# Designing a small binder for an acidic face of a Paenibacillus transposase

A surface that mixes carboxylates with greasy side chains poses an awkward chemical problem. Covering the greasy parts releases water, but covering a charge is costly unless a partner replaces the water it loses. The target here, a transposase from Paenibacillus, offered such a surface: helices rich in glutamate, interspersed with proline, leucine and aromatic rings.

Target sequence: MKNHIRVNGRLLQTNKKFSALKLRQKEWIASLLRSKTISLMLEHQRQLKRPEREWILQETLFAIEQKGIWIPDCEVSRYYDSKVQQYYKSFYKQQALSEDNSSSN

Starting binder, 80 residues: MEEEKRGIIEAAREFAKILPNPERGRRMASLAAELIEAIETEEQLRKAAAALLEMLKKGIEDPKEGYREFVNTLFSILQQ

Co-folded model of the target and the binder:
């Protein structure tokens, strides 16, 4: 069967896109990437460097595997790359709100 | 210090070959190498070598977890 491989008795689609995941799965993966990214930025108080983003990707891929969700690694990587700037904007918005609260006291 | 870094990197690369997902193993080894190359002090390097030994011990029973802990420790070392 074209565009499929068999792994441990499962027939897995090799060209499966992130958009083809169930909504709940997409939301879960997205929230995991976002929370890991923003938490690490809060810890470092800066944008993440490439090794840190790679680490988050690898930890996320492990979690996806543990949950039994099939998606090619490159699709998760592509999704993450498309969202990282949005996560940076969210981080800076949070930082601005924190400074405003401190100043208003 | 460069020869010591190379030794740790090569050992980590060899260990990654026993991980069940070879593509992820190569990416994890590349990540570990990048972190080790960023080490600047002898104390950091000594800690990285100790972390490698812990990975080898842990890896007897759980290679994936041993490698993940190794990488986490490398990040921690660089933040000191």
């Amino acid at each position: 069967m074209k565009n499929h491989i068999r792994v441990n008795g499962r027939l897995l689609q090799t060209n499966k896109k992130f958009s083809a995941l169930k909504l709940r799965q997409k939301e879960w993966i997205a929230s995991l990437l976002r929370s890991k990214t923003i938490s690490l930025m809060l810890e470092h108080q800066r944008q993440l460097k490439r090794p840190e983003r790679e680490w988050i990707l690898q930890e996320t891929l492990f979690a996806i595997e543990q949950k039994g969700i099939w998606i090619p690694d490159c699709e998760v990587s592509r999704y993450y790359d498309s969202k990282v700037q949005q996560y940076y904007k969210s981080f800076y918005k949070q930082q601005a709100l924190s400074e405003d609260n401190s100043s208003s006291n | 210090m460069e020869e010591e870094k190379r030794g740790i990197i090569e050992a980590a690369r060899e260990f990654a070959k026993i991980l069940p997902n070879p593509e992820r193993g190569r990416r994890m080894a590349s990540l570990a190498a990048e972190l080790i190359e960023a080490i600047e002090t002898e104390e950091q390097l000594r800690k990285a070598a100790a972390a490698l030994l812990e990975m080898l011990k842990k890896g007897i029973e759980d290679p994936k977890e041993g490698y993940r802990e190794f990488v986490n420790t490398l990040f921690s070392i660089l933040q000191q």

The binder faced the site with its second and fourth helices. A script chose the mutations, and each mutant was built on, and compared with, the best design so far, called the incumbent. All structures and binding changes here were computed, not measured.

## 1. L31G, N72Y and F75W

Binder L31 lay against target P51, E54 and W55, binder N72 hydrogen-bonded to that tryptophan, and binder F75 touched target P51, E52 and W55. When L31G, N72Y and F75W were modeled together, the complex was greatly destabilized. No reliable binding arrangement emerged. All three altered the surroundings of target W55, but their effects could not be separated.

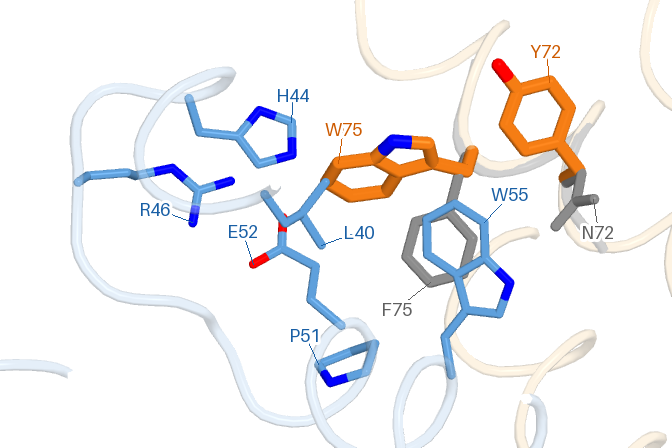
Binder F75W and N72Y overlaid on the earlier pose near target P51, E52 and W55, with old side chains gray, new ones orange and target residues blue. Each close-up shows one of several predicted models, with close polar atoms joined by dashes; the text follows the consensus of the predictions, so the two can differ.

## 2. Q79R

Binder Q79 rested against target H44 and hydrogen-bonded to it. Once Q79R was made, the predicted grip was about as tight as the incumbent's, and the mutation was not kept. The arginine formed a salt bridge with target E43 instead, apparently an even trade of polar partners.

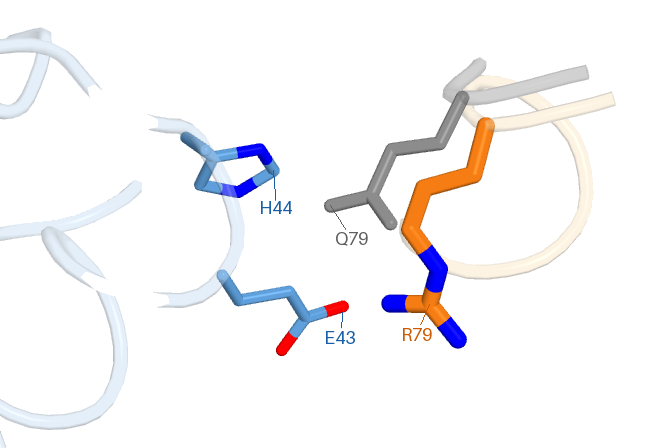
Binder Q79R with target E43 and H44.

## 3. R24M

Binder R24 lay along target L61 and formed salt bridges with target E65 and D73. The predicted effect of R24M on binding was severely detrimental. Methionine only grazed the target, and binder E23 ended up near the like-charged target D73. A long but neutral chain probably left these acids uncompensated.

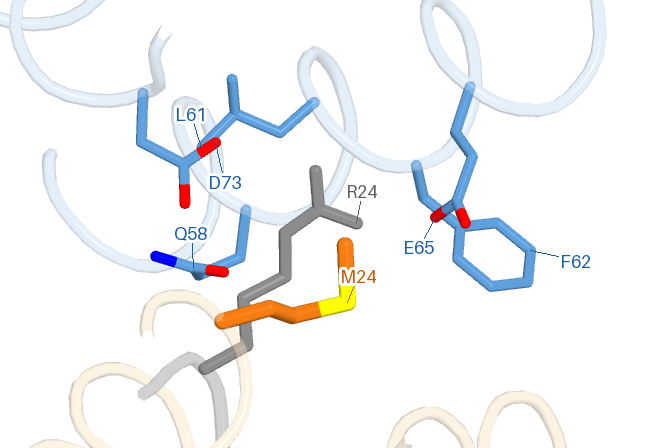
Binder R24M with target L61, E65 and D73.

## 4. F75W

Binder F75 sat against target P51, E52 and W55. For the complex, F75W alone was predicted to be affinity-neutral, so the incumbent stayed. The larger ring kept the same partners, although binder Q79 lost target H44 and binder N72 stopped leaning on target W55. There seemed to be room for bulk, but no net reward.

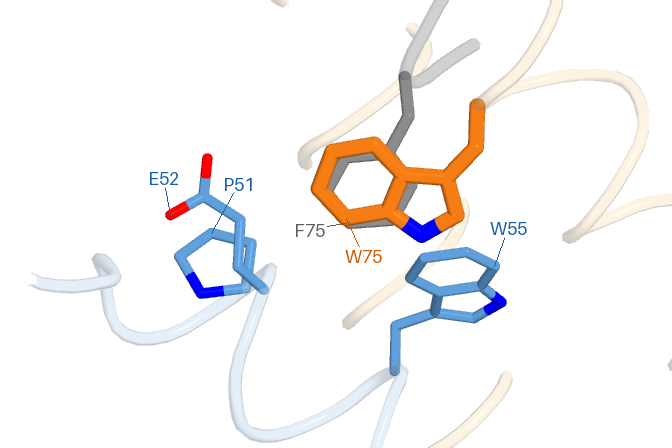
Binder F75W with target P51, E52 and W55.

## 5. R27M

Binder R27 formed a salt bridge with target E54. Versus the incumbent, R27M was predicted to bind far worse. Methionine merely brushed target E54 and Q58. With no other contact changes evident, the lost charge pair was the likeliest cause.

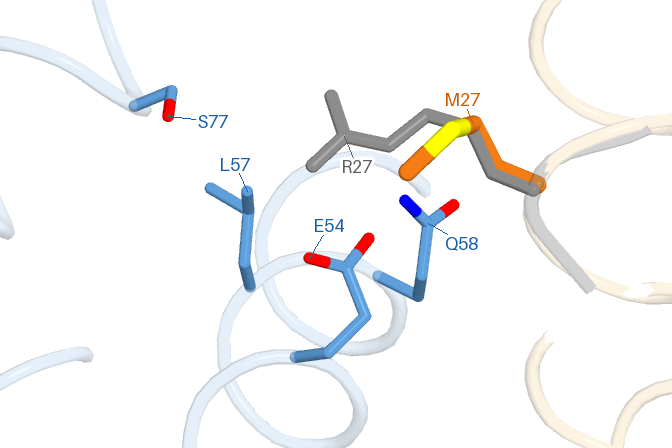
Binder R27M with target E54, L57 and Q58.

## 6. R24G

Binder R24, which bridged target E65 and D73 beside L61, was cut back to glycine. When R24G was modeled, the complex was strongly destabilized. Only a faint contact with target D73 remained. Glycine also favors helices poorly, but methionine's similar result pointed to the missing charge as the shared problem.

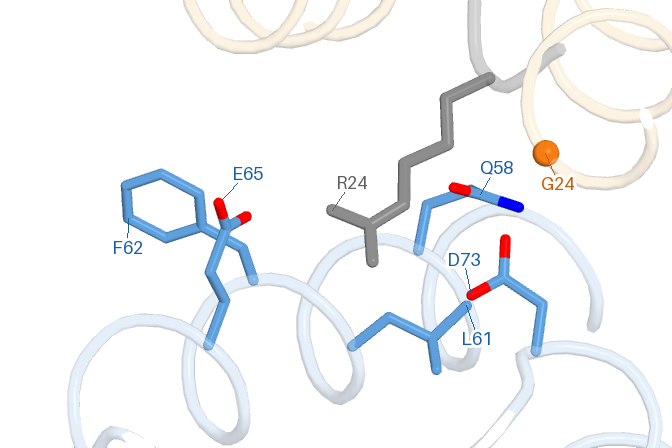
Binder R24G with target L61, E65 and D73.

## 7. R27K, R68A and F75M

Binder R27 paired with target E54, binder R68 paired with target E59 while touching F62, and binder F75 met target P51, E52 and W55. Once R27K, R68A and F75M were made, the expected grip was much looser than the incumbent's. The binder had no dependable placement. Losing the guanidinium groups, which can donate several hydrogen bonds to a carboxylate, was a plausible but unisolated cause.

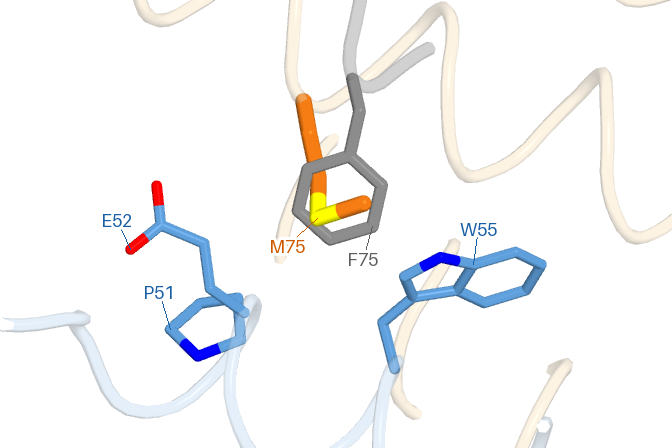
Binder F75M with target P51, E52 and W55.

## 8. R27Q, L31F and E34A

On the binder's second helix, R27 paired with target E54, L31 covered target P51, E54 and W55, and E34 paired with target R50 beside P51. The predicted effect of R27Q, L31F and E34A was heavily detrimental. Glutamine shifted to target D73, phenylalanine traded target P51 for Q58, and alanine made no lasting contact. The vanished salt bridges may have sufficed, so the bulkier ring could not be judged separately.

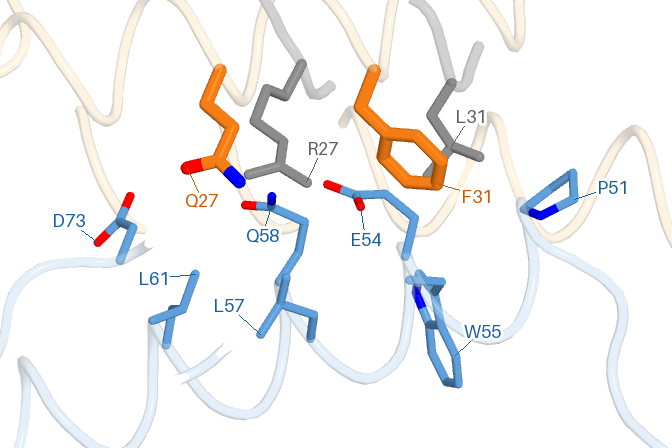
Binder L31F and R27Q with target P51, E54, W55, Q58 and D73.

## 9. L31R, E34L and R68M

Binder L31 covered target P51, E54 and W55, while binder E34 and R68 paired with target R50 and E59, respectively. Together, L31R, E34L and R68M were predicted to reduce affinity sharply. No trustworthy complex resulted. The set put a charge on a greasy patch and greasy chains opposite charges, and any of these mismatches could have mattered.

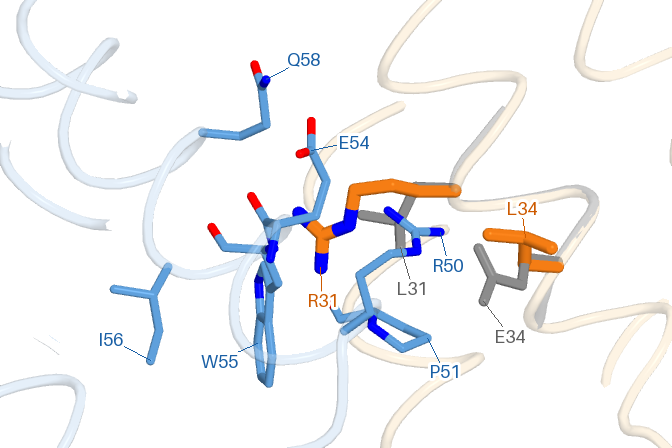
Binder L31R and E34L overlaid on the earlier pose near target R50, P51, E54 and W55.

## 10. M28I, N72D and F75L

Binder M28 touched target Q58, while binder N72 and F75 both met target W55, with F75 also reaching target P51 and E52. Versus the incumbent, the mutant carrying M28I, N72D and F75L was predicted to bind worse. Isoleucine kept target Q58, leucine kept only target W55, and aspartate scarcely reached that ring. Binder L35 moved against target P51. Adding an acid opposite an acidic surface was one possible cost.

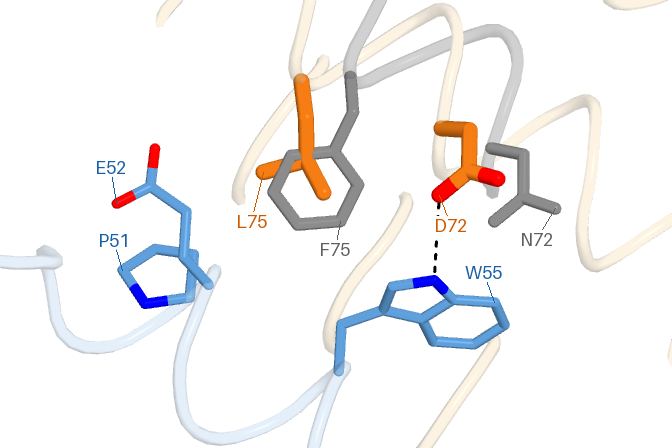
Binder F75L and N72D with target P51, E52 and W55.

## 11. R24V, R27K and R68K

Binder R24 engaged target E65 and D73, binder R27 target E54, and binder R68 target E59. When R24V, R27K and R68K were modeled, the complex was badly destabilized. Its geometry was too uncertain to read contacts from. Removing the charge at binder position 24 had already been costly, so this said little about the lysines.

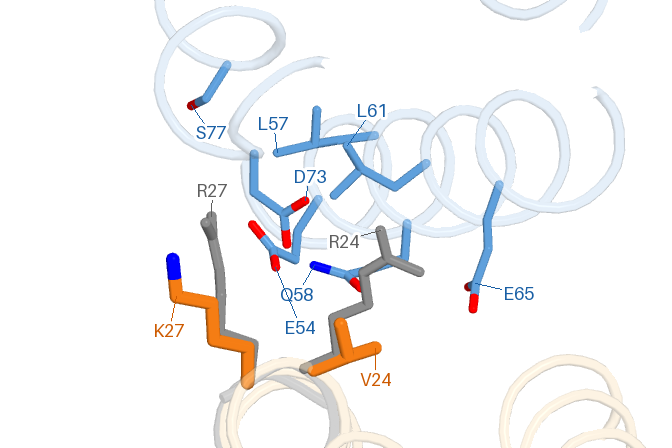
Binder R24V and R27K overlaid on the earlier pose near target E54, E65 and D73.

## 12. F75L

Binder F75, against target P51, E52 and W55, now became leucine on its own. Once F75L was made, the predicted grip roughly matched the incumbent's, and the mutation was set aside. Leucine held target W55 and binder L35 took up target P51, perhaps compensating, while binder N72 lost its hydrogen bond. An aromatic ring seemed optional, which shifted suspicion in mutant 10 toward M28I, N72D or the combination.

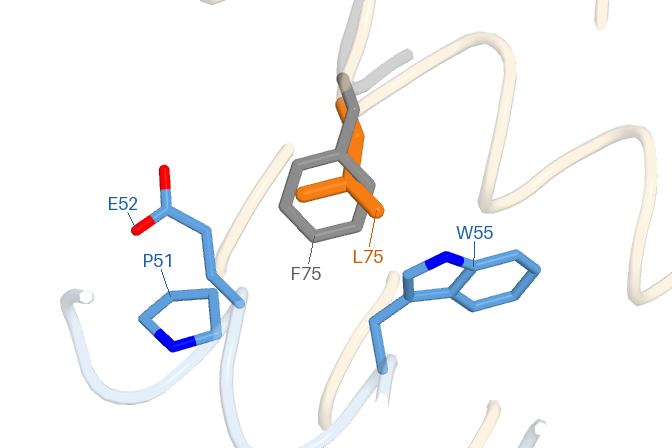
Binder F75L with target P51, E52 and W55.

## 13. R24K, L35G and F75L

Binder R24 bridged target E65 and D73, binder L35 just grazed target P51, and binder F75 met target P51, E52 and W55. The predicted effect of R24K, L35G and F75L was very detrimental. No convincing docked structure appeared. Lysine may have been a poor substitute for arginine, or glycine may have removed the side chain that compensated for F75L.

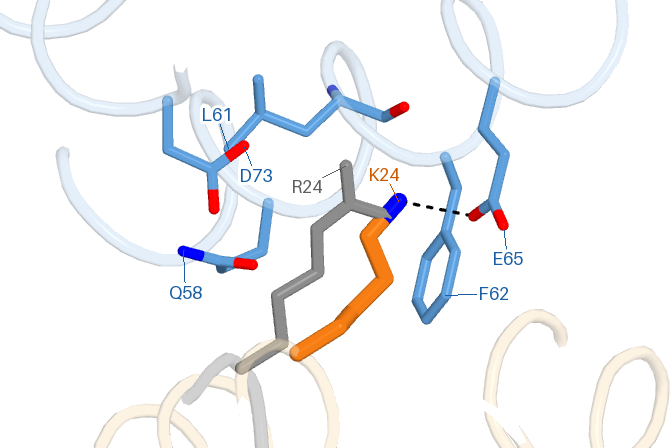
Binder R24K with target L61, E65 and D73.

## 14. K64R, R68K and F75M

Binder K64 and R68 both touched target F62, with R68 also pairing with target E59, and binder F75 met target P51, E52 and W55. In combination, K64R, R68K and F75M were predicted to reduce affinity. The new arginine kept target F62, and methionine kept target E52 and W55. The lysine touched target W55 and E59 but made no salt bridge, a plausible contributor to the decline.

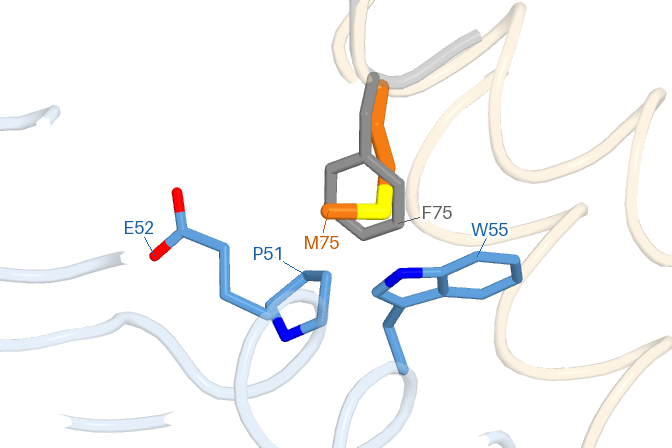
Binder F75M with target P51, E52 and W55.

## 15. F15A, I36T and L53I

Binder F15, I36 and L53, on the first, second and third helices, had no persistent contact with the target. Versus the incumbent, the mutant carrying F15A, I36T and L53I was predicted to bind better, and it became the new incumbent. The replacements also stayed clear of the target. Binder R68 lay closer against target E59, and binder Q79 lost its hydrogen bond to target H44. These shifts did not explain the gain, though the helices may have settled differently.

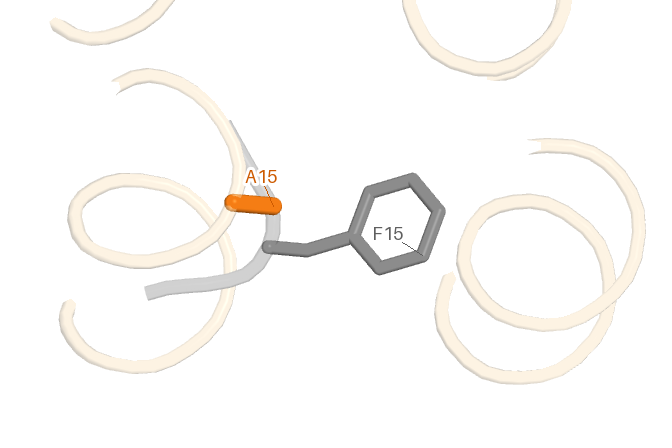
Binder F15A, with no target residue close enough to draw.

## 16. L31G

Binder L31 still covered target P51, E54 and W55. When L31G alone was modeled on the new incumbent, the complex was greatly destabilized. Glycine hardly reached target E54, binder F75 came off target P51, and binder N72 no longer leaned on target W55. New contacts around binder positions 23 to 27 did not compensate. Leucine probably filled a central hydrophobic space, and its loss could account for mutant 1.

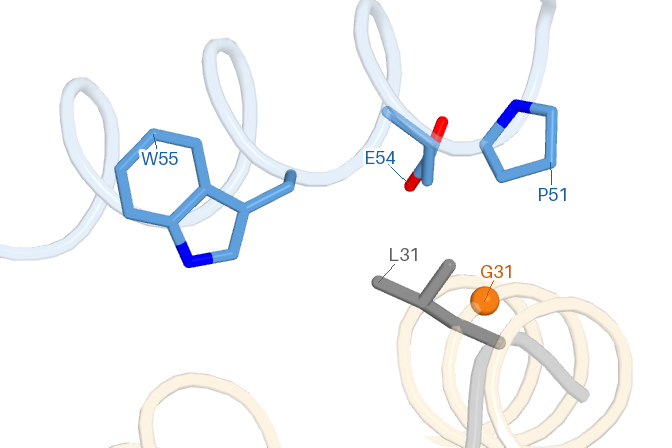
Binder L31G with target P51, E54 and W55.

## 17. E34D

Binder E34 formed a salt bridge with target R50 and touched P51. Once E34D was made, the predicted grip was tighter than the incumbent's, and the mutation was carried forward. Aspartate kept both partners with a chain one carbon shorter. Binder N72 gained a hydrogen bond to target E59, binder Q79 regained its bond to target H44, and binder F75 exchanged target P51 for L40, though some packing by binder R68 and N72 was lost. The shorter link may have seated the binder more favorably.

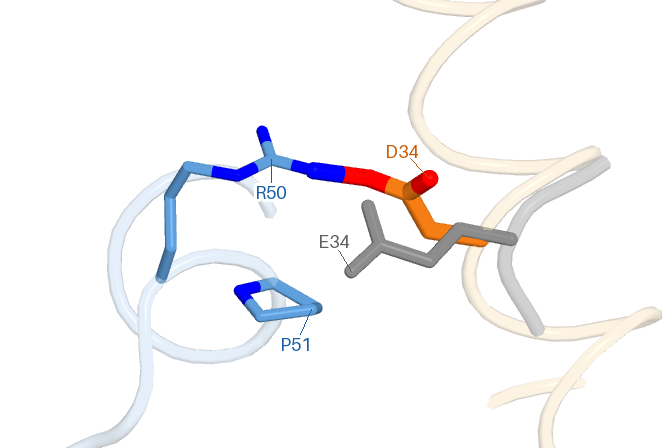
Binder E34D with target R50 and P51.

## 18. R68K

Binder R68 paired with target E59 and lay against F62. The predicted effect of R68K alone was strongly detrimental. Lysine touched target W55 and F62 but made no salt bridge, and binder N72 also lost its hydrogen bond to target E59. As in mutant 14, where the drop was smaller, charge alone did not preserve the pairing. Arginine's reach and flat hydrogen-bonding tip probably mattered.

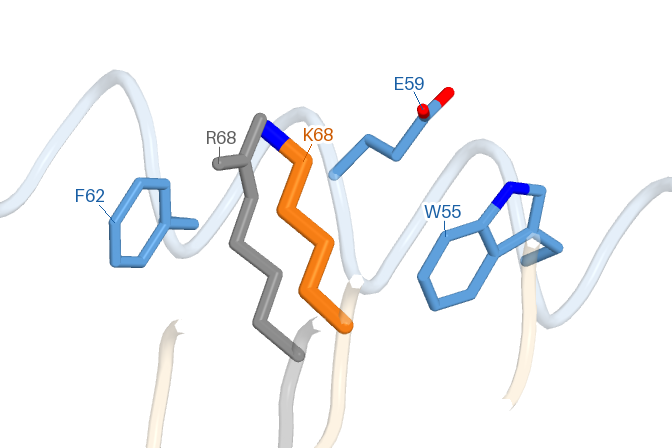
Binder R68K with target W55, E59 and F62.

## 19. R27H, N72F and F75Q

Binder R27 paired with target E54, binder N72 hydrogen-bonded to target W55 and E59, and binder F75 touched target L40, E52 and W55. Together, R27H, N72F and F75Q were predicted to lower affinity steeply. The binder's position could not be established. Short, mostly neutral histidine was unlikely to replace arginine, and the other mutations reversed the polar and greasy roles beside target W55, so no single cause stood out.

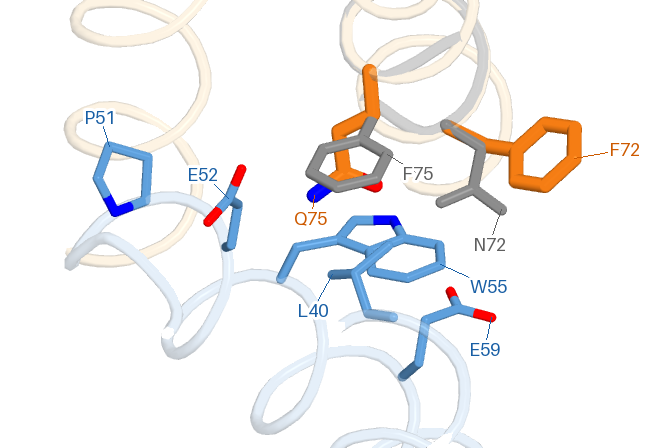
Binder F75Q and N72F overlaid on the earlier pose near target L40, E52, W55 and E59.

## The best design and what the target wants

Mutant 17 finished on top, carrying F15A, E34D, I36T and L53I. Its interface was modeled with confidence, and it was predicted to bind far better than the starting design.

Final binder: MEEEKRGIIEAAREAAKILPNPERGRRMASLAADLTEAIETEEQLRKAAAALIEMLKKGIEDPKEGYREFVNTLFSILQQ

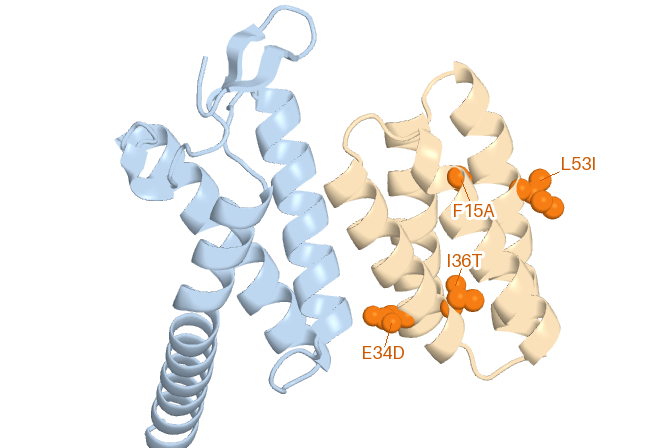
The whole final complex, with the target pale blue, the binder pale orange and side chains that differ from the start as orange spheres.

The predictions favored arginines around a hydrophobic center. Binder R24 served target E65 and D73, binder R27 served target E54, and binder R68 served target E59. Each suffered badly when replaced alone, and at position 68 even lysine fell short. Binder L31 supplied the center, against target P51, E54 and W55. Opposite target R50, binder position 34 did best with an acid, aspartate ahead of glutamate.

Other positions looked more forgiving. Binder position 75 accepted phenylalanine, tryptophan or leucine against target W55, and position 79 accepted glutamine or arginine. Binder M28, K64 and N72 contacted target Q58, E65 and W55, respectively, but were never changed alone, so their preferences stayed uncertain. Changes away from the interface helped too, though only as a group.

Above all, the predictions argued against neutralizing the arginines, assuming that lysine could stand in for them, or hollowing out the binder at position 31.